Biochemist: The target is an IraD/Gp25-like domain-containing protein from Lachnospiraceae: MAVVFVGFDYMNEEIVAEIKRNVTALLETPEGSCPGDRAYGISFDFVDMPINVAKNLAALSVIDKLEVYEPRVELKEITTETDLESGHLKNIYLIGPNKDYEETEADEE

The starting antibody Fv, numbered sequentially along its heavy (HC) and light (LC) chains, is: VH: EVQLVESGGGVVQPGRSLRLSCAASGFTIRLDKMHWVRQAPGKGPEWVAVIYRLSGGTHSADSVKGRFTISRDNSFNTLYLQMNSLGPEDTAVYYCAREGPDIEGNKVSPSEIFWGQGTLVTVSS VL: QSVLTQPPSVSGAPGQRVTISCTGSSSKIREGKSIHWYQQLPGRAPKLLIFDNNKRASGVPDRFSGSKSGTSASLAITGLQTEDEAYYYCQSKSPGGRGMVFGGGTKVTVL

Structure prediction before any mutation:
């Protein structure tokens, strides 16, 4: 898979770097493979389905996991391409700032 | 045609339990984010709980946390709300609601939220 | 706790324009935060009118429109009709993004 980050130029560089690390780790981790949190990561159970169905299910899974694990971002687009090296399908996730994100009182101090 | 039909409401005494059901048709409930929202008489709506797509992770409002449990049965395409330790403050019409993004080609966008017609729960002595 | 504040009522004559405001009580309807609007007729479930600030739901007449500026959102009804007499609610996501927050509602009265 691949992740493309767009629209973060207005944010602090350290915060953006943290967001990119968190999103990349989440999306590259198979769900169930994290001993401390079995829900962490992305399920791949639908990769054998028709391309359009598998793409949409992947998008839905990513949307939900971002909301739980990195709510500062949201999925904007998903594209499916053939990975030239493996011949398998490769999802490309376009990630941008979450327009619905609201700082909590704890964040405000 | 998308339909959501709530059932299981009624009059119960304080401290009792009740289980609400929401039968869904026209879509696959596992593939959409599903909510319970309630509305007390003369008040605005109040969000109660959510169950997430696929994995089935859940989250509840602080006012019901520990007492209410949202769940679903994908085989019967049905959403549930188990309500324990009911009090008069829980008297309301309970709606289930479907929330999902629209995915058109490659673009992800917000979708319409679709509501059922509701089921009345009255908690009284 | 309500995060969204609406006027309790507005009124207008048939054919006029009315607007309903929705403001965040914790200082931030942030740039980009989505506001949704619902119409609730007496004895009915709420019906989505406007989603994502300004997109009309299926079957909603174009005399209903939404807008958002800074910390405030607004629903406008032009060409007011008697069937528009209802309660109207704004809605956003909860802090943390997992739930919904509704305004207290605005009664629209058609004179």
């Amino acid at each position: 898979m691949a992740v493309v980050f767009v629209g973060f130029d207005y944010m602090n560089e350290e915060i953006v770097a943290e967001i990119k690390r968190n999103v990349t780790a989440l999306l590259e981790t198979p769900e169930g493979s994290c001993p401390g949190d079995r829900a962490y990561g992305i399920s791949f159970d639908f990769v054998d389905m028709p391309i359009n169905v598998a793409k949409n299910l992947a998008a839905l899974s990513v949307i939900d996991k971002l909301e739980v694990y990195e709510p500062r971002v949201e999925l904007k687009e998903i594209t499916t391409e053939t990975d030239l090296e493996s011949g398998h399908l490769k999802n490309i996730y376009l990630i941008g700032p979450n327009k619905d994100y609201e700082e909590t009182e704890a964040d405000e101090e | 045609e998308v339909q959501l039909v709530e059932s299981g409401g009624g009059v119960v005494q304080p401290g009792r339990s009740l289980r609400l059901s929401c039968a869904a048709s026209g879509f696959t409930i596992r593939l959409d984010k599903m909510h319970w929202v309630r509305q007390a008489p003369g008040k605005g709506p109040e969000w109660v709980a959510v169950i997430y797509r696929l994995s089935g992770g859940t989250h509840s409002a602080d006012s019901v946390k520990g007492r209410f449990t949202i769940s679903r049965d994908n085989s019967f395409n049905t959403l549930y709300l188990q309500m324990n330790s009911l009090g008069p403050e829980d008297t309301a019409v309970y709606y289930c609601a479907r929330e999902g993004p629209d995915i058109e080609g490659n673009k992800v966008s917000p979708s319409e939220i679709f509501w059922g017609q509701g089921t009345l729960v009255t908690v009284s002595s | 706790q309500s995060v969204l504040t609406q006027p309790p009522s507005v009124s207008g004559a048939p054919g006029q324009r009315v607007t309903i405001s929705c403001t965040g009580s914790s200082s931030k309807i942030r740039e980009g935060k989505s506001i949704h609007w619902y119409q609730q007729l007496p004895g009915r479930a709420p019906k989505l009118l406007i989603f994502d600030n300004n997109k009309r739901a299926s079957g909603v007449p174009d005399r209903f429109s939404g807008s958002k500026s800074g910390t405030s959102a607004s629903l406008a009804i032009t060409g007011l009709q008697t069937e528009d007499e209802a309660y109207y609610y704004c809605q956003s996501k909860s802090p943390g993004g997992r739930g919904m927050v509704f305004g207290g509602g605005t009664k629209v009265t058609v004179l």

Structural biologist: Every structure and effect discussed here is computed, not measured.

Biochemist: What does the first round, LC K28→N with LC R30→Y, do?

Structural biologist: Predicted binding is weaker. In CDR-L1, K28 forms a salt bridge with target E108 and R30 grazes target Y101; neither replacement keeps a stable contact. Removing two positive charges beside the target's acidic tail is a plausible cause, though their effects can't be separated here.

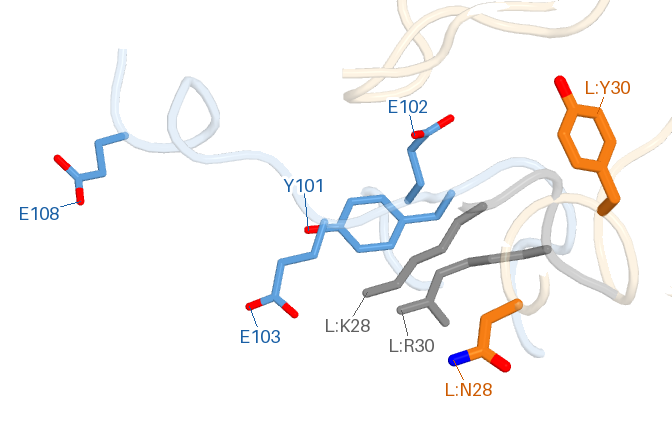
LC K28→N and R30→Y near target Y101, E102, E103 and E108, with old side chains gray, new ones orange and target residues blue. In every panel, a dashed line is a polar contact in that particular model; the text counts only contacts that most of the models share.

Biochemist: How about HC R53→K with LC K93→R?

Structural biologist: The pair ranks lower. Originally, HC R53 in CDR-H2 lies against target L60 and makes a salt bridge and a backbone hydrogen bond with target D64, while LC K93 in CDR-L3 pairs with target E67. Both swaps preserve charge, so shape may matter, but the variant can't be placed reliably enough to tell.

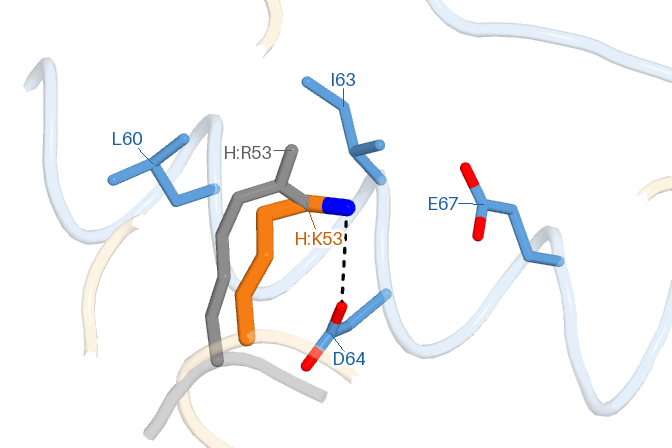
HC R53→K with target L60, I63, D64 and E67.

Biochemist: And HC K33→G with HC S55→N?

Structural biologist: Predicted affinity decreases sharply. K33 in CDR-H1 forms a salt bridge with target E67, whereas S55 in CDR-H2 only brushes target E31 and K65. Glycine can't supply that bridge, making it the likelier culprit, but the mutations come together and the new binding geometry is uncertain.

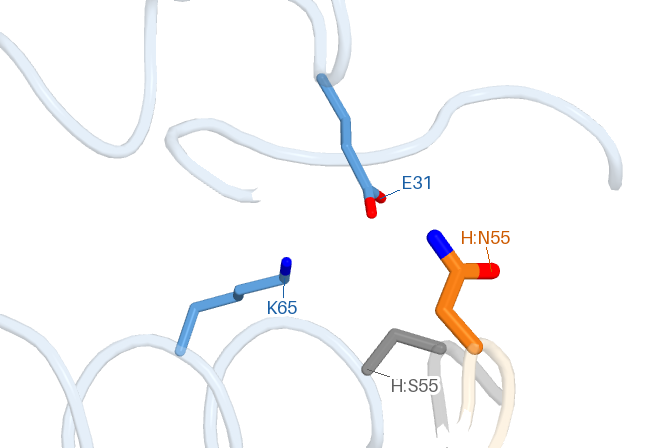
HC S55→N near target E31 and K65, with the variant overlaid on the earlier design's pose.

Biochemist: What about LC K28→M alone?

Structural biologist: It is expected to reduce affinity. Methionine is long like lysine but uncharged, and the bridge to target E108 goes with nothing lasting in its place. Together with the asparagine variant, this suggests a preference for positive charge here. The starting design remains the running best.

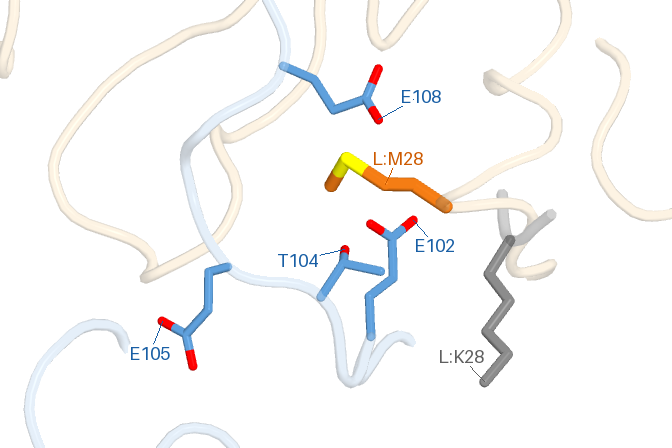
LC K28→M near target E102, T104, E105 and E108, with the old binder overlaid on the new pose.

Biochemist: Next come HC P101→V and HC P110→R, both in CDR-H3.

Structural biologist: Predicted binding is stronger, and both carry forward into the running best. P110 has no consistent partner, but arginine reaches target E74 on a strand and forms a salt bridge. P101 rests on L60 and I63 of the target helix; valine keeps the I63 contact. Other contacts rearrange, including lost bridges from LC K28 to target E108 and LC D52 to target K99. The new charge pair may outweigh those losses, but neither mutation is tested alone.

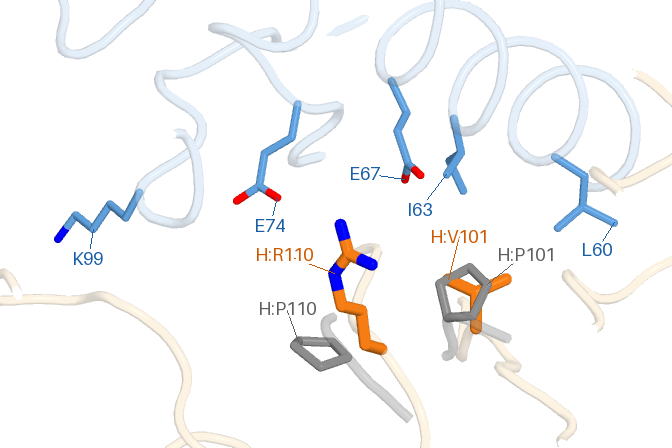
HC P101→V and P110→R with target L60, I63, E67, E74 and K99.

Biochemist: Does LC P95→R in CDR-L3 change anything?

Structural biologist: It is predicted to be neutral. Arginine sits against target E102 just as proline does, without forming a salt bridge, so proline stays.

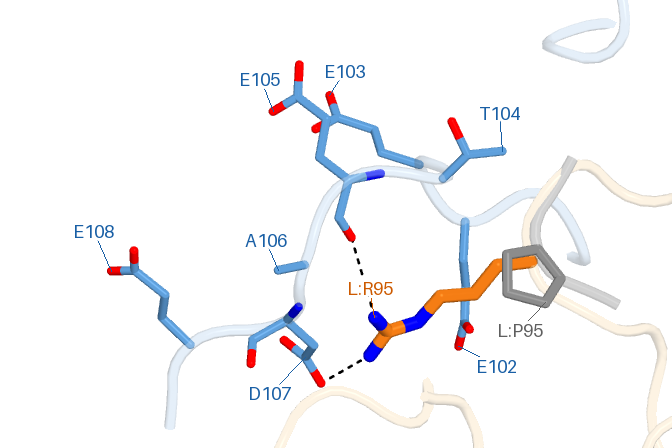
LC P95→R beside the target stretch from E102 to E108.

Biochemist: And LC G32→T in CDR-L1?

Structural biologist: It ranks about level and isn't kept. Glycine only skims target K99 and D100, while threonine leans on K99 and hydrogen-bonds to its backbone. A hydrogen bond from LC S2 to target E102 disappears, perhaps offsetting the gain.

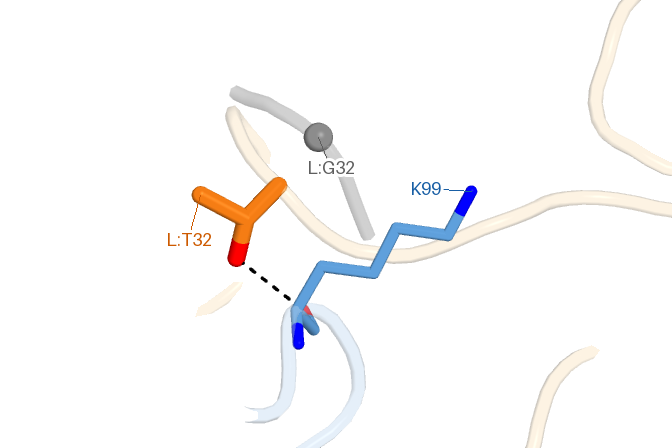
LC G32→T beside target K99.

Biochemist: What happens with HC L54→F?

Structural biologist: This mutation is expected to enhance affinity, and it joins the running best. The CDR-H2 leucine touches target L60 and S61; phenylalanine keeps both and also reaches target F46 on a loop. The larger ring probably covers this hydrophobic patch more fully. HC K33 also settles against target D64, although HC L31 loses touch with target L60, and LC S2 with target E102.

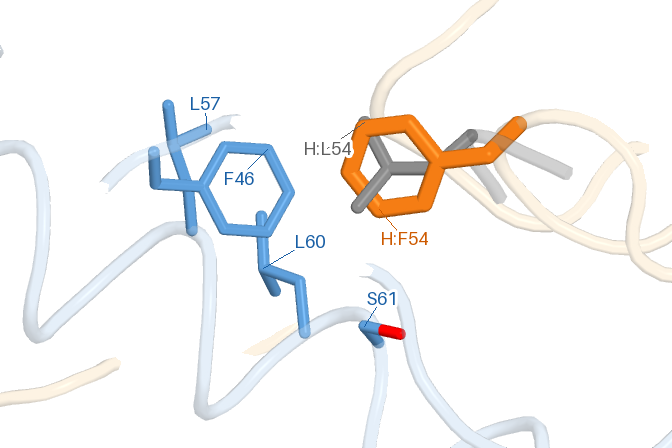
HC L54→F with target F46, L57, L60 and S61.

Biochemist: How does LC P95→R fare on this background?

Structural biologist: Predicted affinity is again essentially unchanged, so proline remains. Where proline simply touches target E102, arginine now adds a salt bridge to it, contact with target T104 and a hydrogen bond to the backbone of target E103. The contacts don't explain the outcome; possibly this tail is too mobile for them to count.

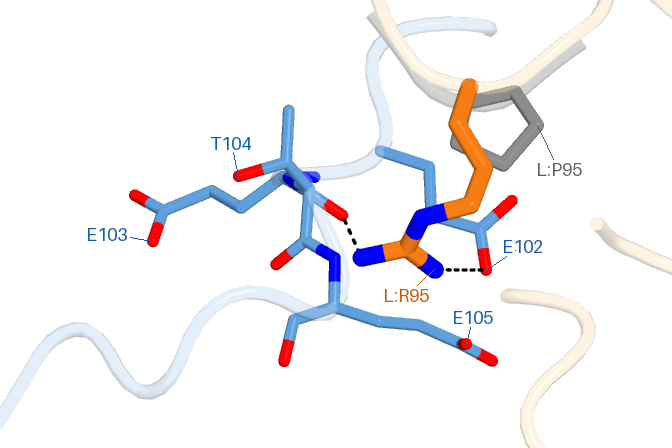
LC P95→R with target E102, E103, T104 and E105.

Biochemist: And its neighbor, LC S94→D?

Structural biologist: Predicted binding is about the same, and serine stays. Neither residue engages the target consistently, which may be why the charge is tolerated. Elsewhere, HC V108 loses contact with target E77 at no evident cost.

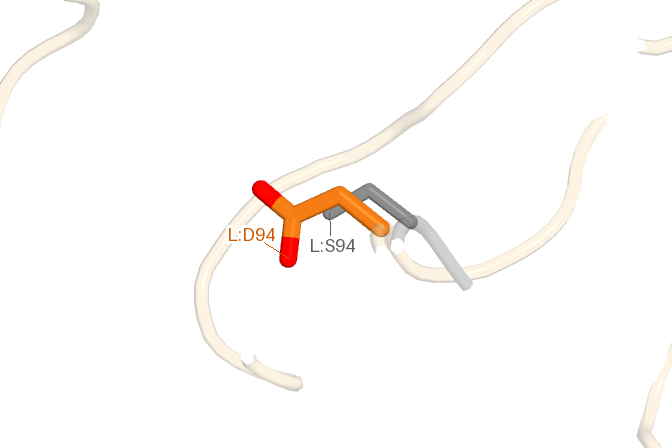
LC S94→D, with no target residue close enough to be drawn.

Biochemist: What about HC Y52→S with LC E31→D?

Structural biologist: Together they are predicted to be deleterious. Y52 in CDR-H2 lies across target D64, E67 and V68 and hydrogen-bonds to E67, whereas serine scarcely reaches D64. HC K33 loses its contact with that aspartate, and HC R53 its salt bridge. In CDR-L1, shortening E31 removes only a glancing contact with target K99, so the tyrosine is the main suspect.

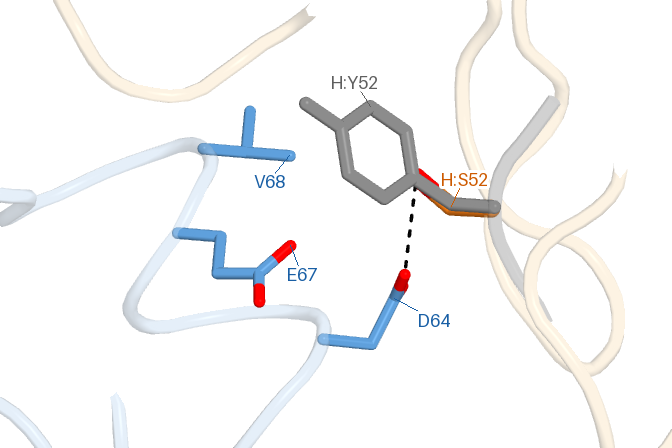
HC Y52→S with target D64, E67 and V68.

Biochemist: And HC Y52→S by itself?

Structural biologist: Predicted affinity decreases, so this mutation alone is enough. Serine again only grazes target D64. HC K33, F54 and V108 also lose contact with target D64, F46 and I63, respectively, suggesting that the ring helps seat the surrounding loops.

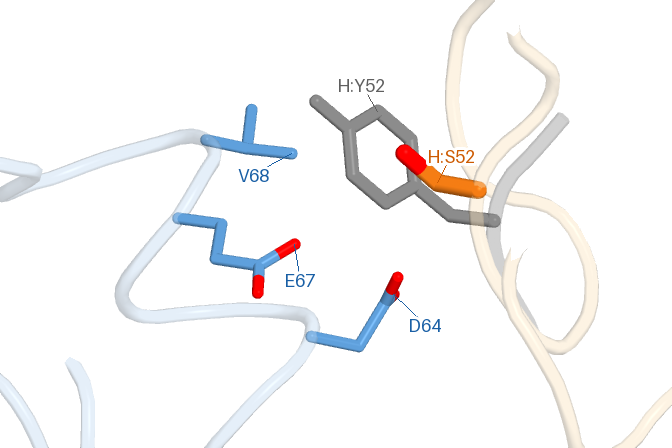
HC Y52→S alone, beside target D64, E67 and V68.

Biochemist: What does HC R53→H do?

Structural biologist: It ranks lower. Histidine still touches target D64 and keeps the backbone hydrogen bond, but gives up the salt bridge and the contact with target L60. The binder shifts: HC N106 gains a hydrogen bond to target K55, while HC Y52 loses its own to target E67. Shorter and mostly uncharged, histidine seems unable to do both of arginine's jobs.

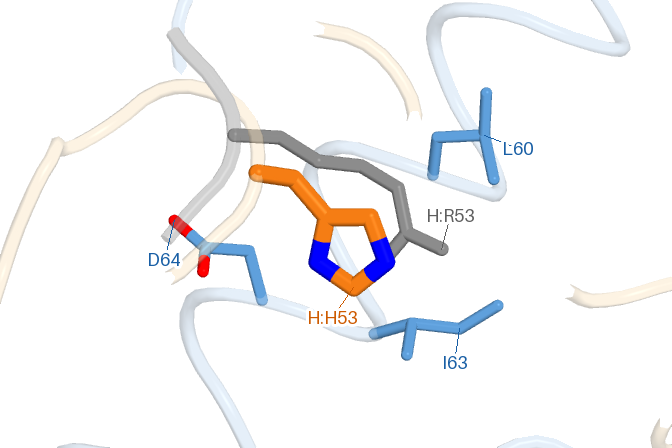
HC R53→H with target L60, I63 and D64.

Biochemist: And HC Y52→H?

Structural biologist: Predicted binding is weaker. Histidine retains contact with target D64 and V68 but loses tyrosine's packing and hydrogen bond with target E67, and HC K33 slips off D64. A ring alone appears insufficient; tyrosine's reach and hydroxyl probably matter.

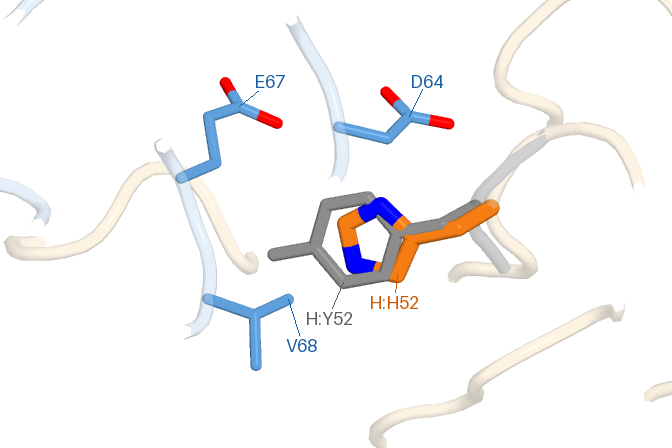
HC Y52→H with target D64, E67 and V68.

Biochemist: Which design is best overall?

Structural biologist: The one with HC L54→F, P101→V and P110→R. It ranks far higher than the start, with moderate confidence in its predicted interface: VH: EVQLVESGGGVVQPGRSLRLSCAASGFTIRLDKMHWVRQAPGKGPEWVAVIYRFSGGTHSADSVKGRFTISRDNSFNTLYLQMNSLGPEDTAVYYCAREGVDIEGNKVSRSEIFWGQGTLVTVSS VL: QSVLTQPPSVSGAPGQRVTISCTGSSSKIREGKSIHWYQQLPGRAPKLLIFDNNKRASGVPDRFSGSKSGTSASLAITGLQTEDEAYYYCQSKSPGGRGMVFGGGTKVTVL

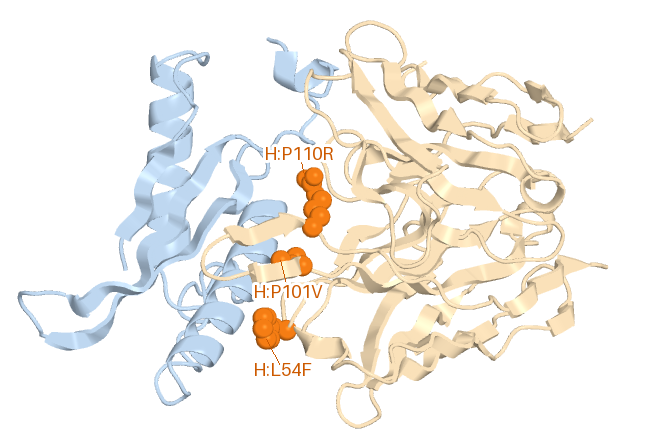
The whole final complex, with the target pale blue, the binder pale orange and side chains that differ from the start as orange spheres.

Biochemist: So what does this target want from a binder?

Structural biologist: The predictions favor a close fit along its helix. Target D64 and E67 suit the positive charges of HC R53 and K33, plus tyrosine at HC 52. Target F46, L60 and I63 suit hydrophobic partners: phenylalanine at HC 54 and valine at HC 101. On the strand, HC N106 and V108 pair backbone to backbone with target I78 and K76, and HC R110 bridges to target E74 as well as to D100 in a loop, though its benefit is seen only alongside V101.

Near the acidic tail, the predictions favor keeping lysine at LC 28, while extra contacts from LC 32 or 95 bring no clear gain. They argue against shrinking HC Y52, or removing the positive charges that face the helix.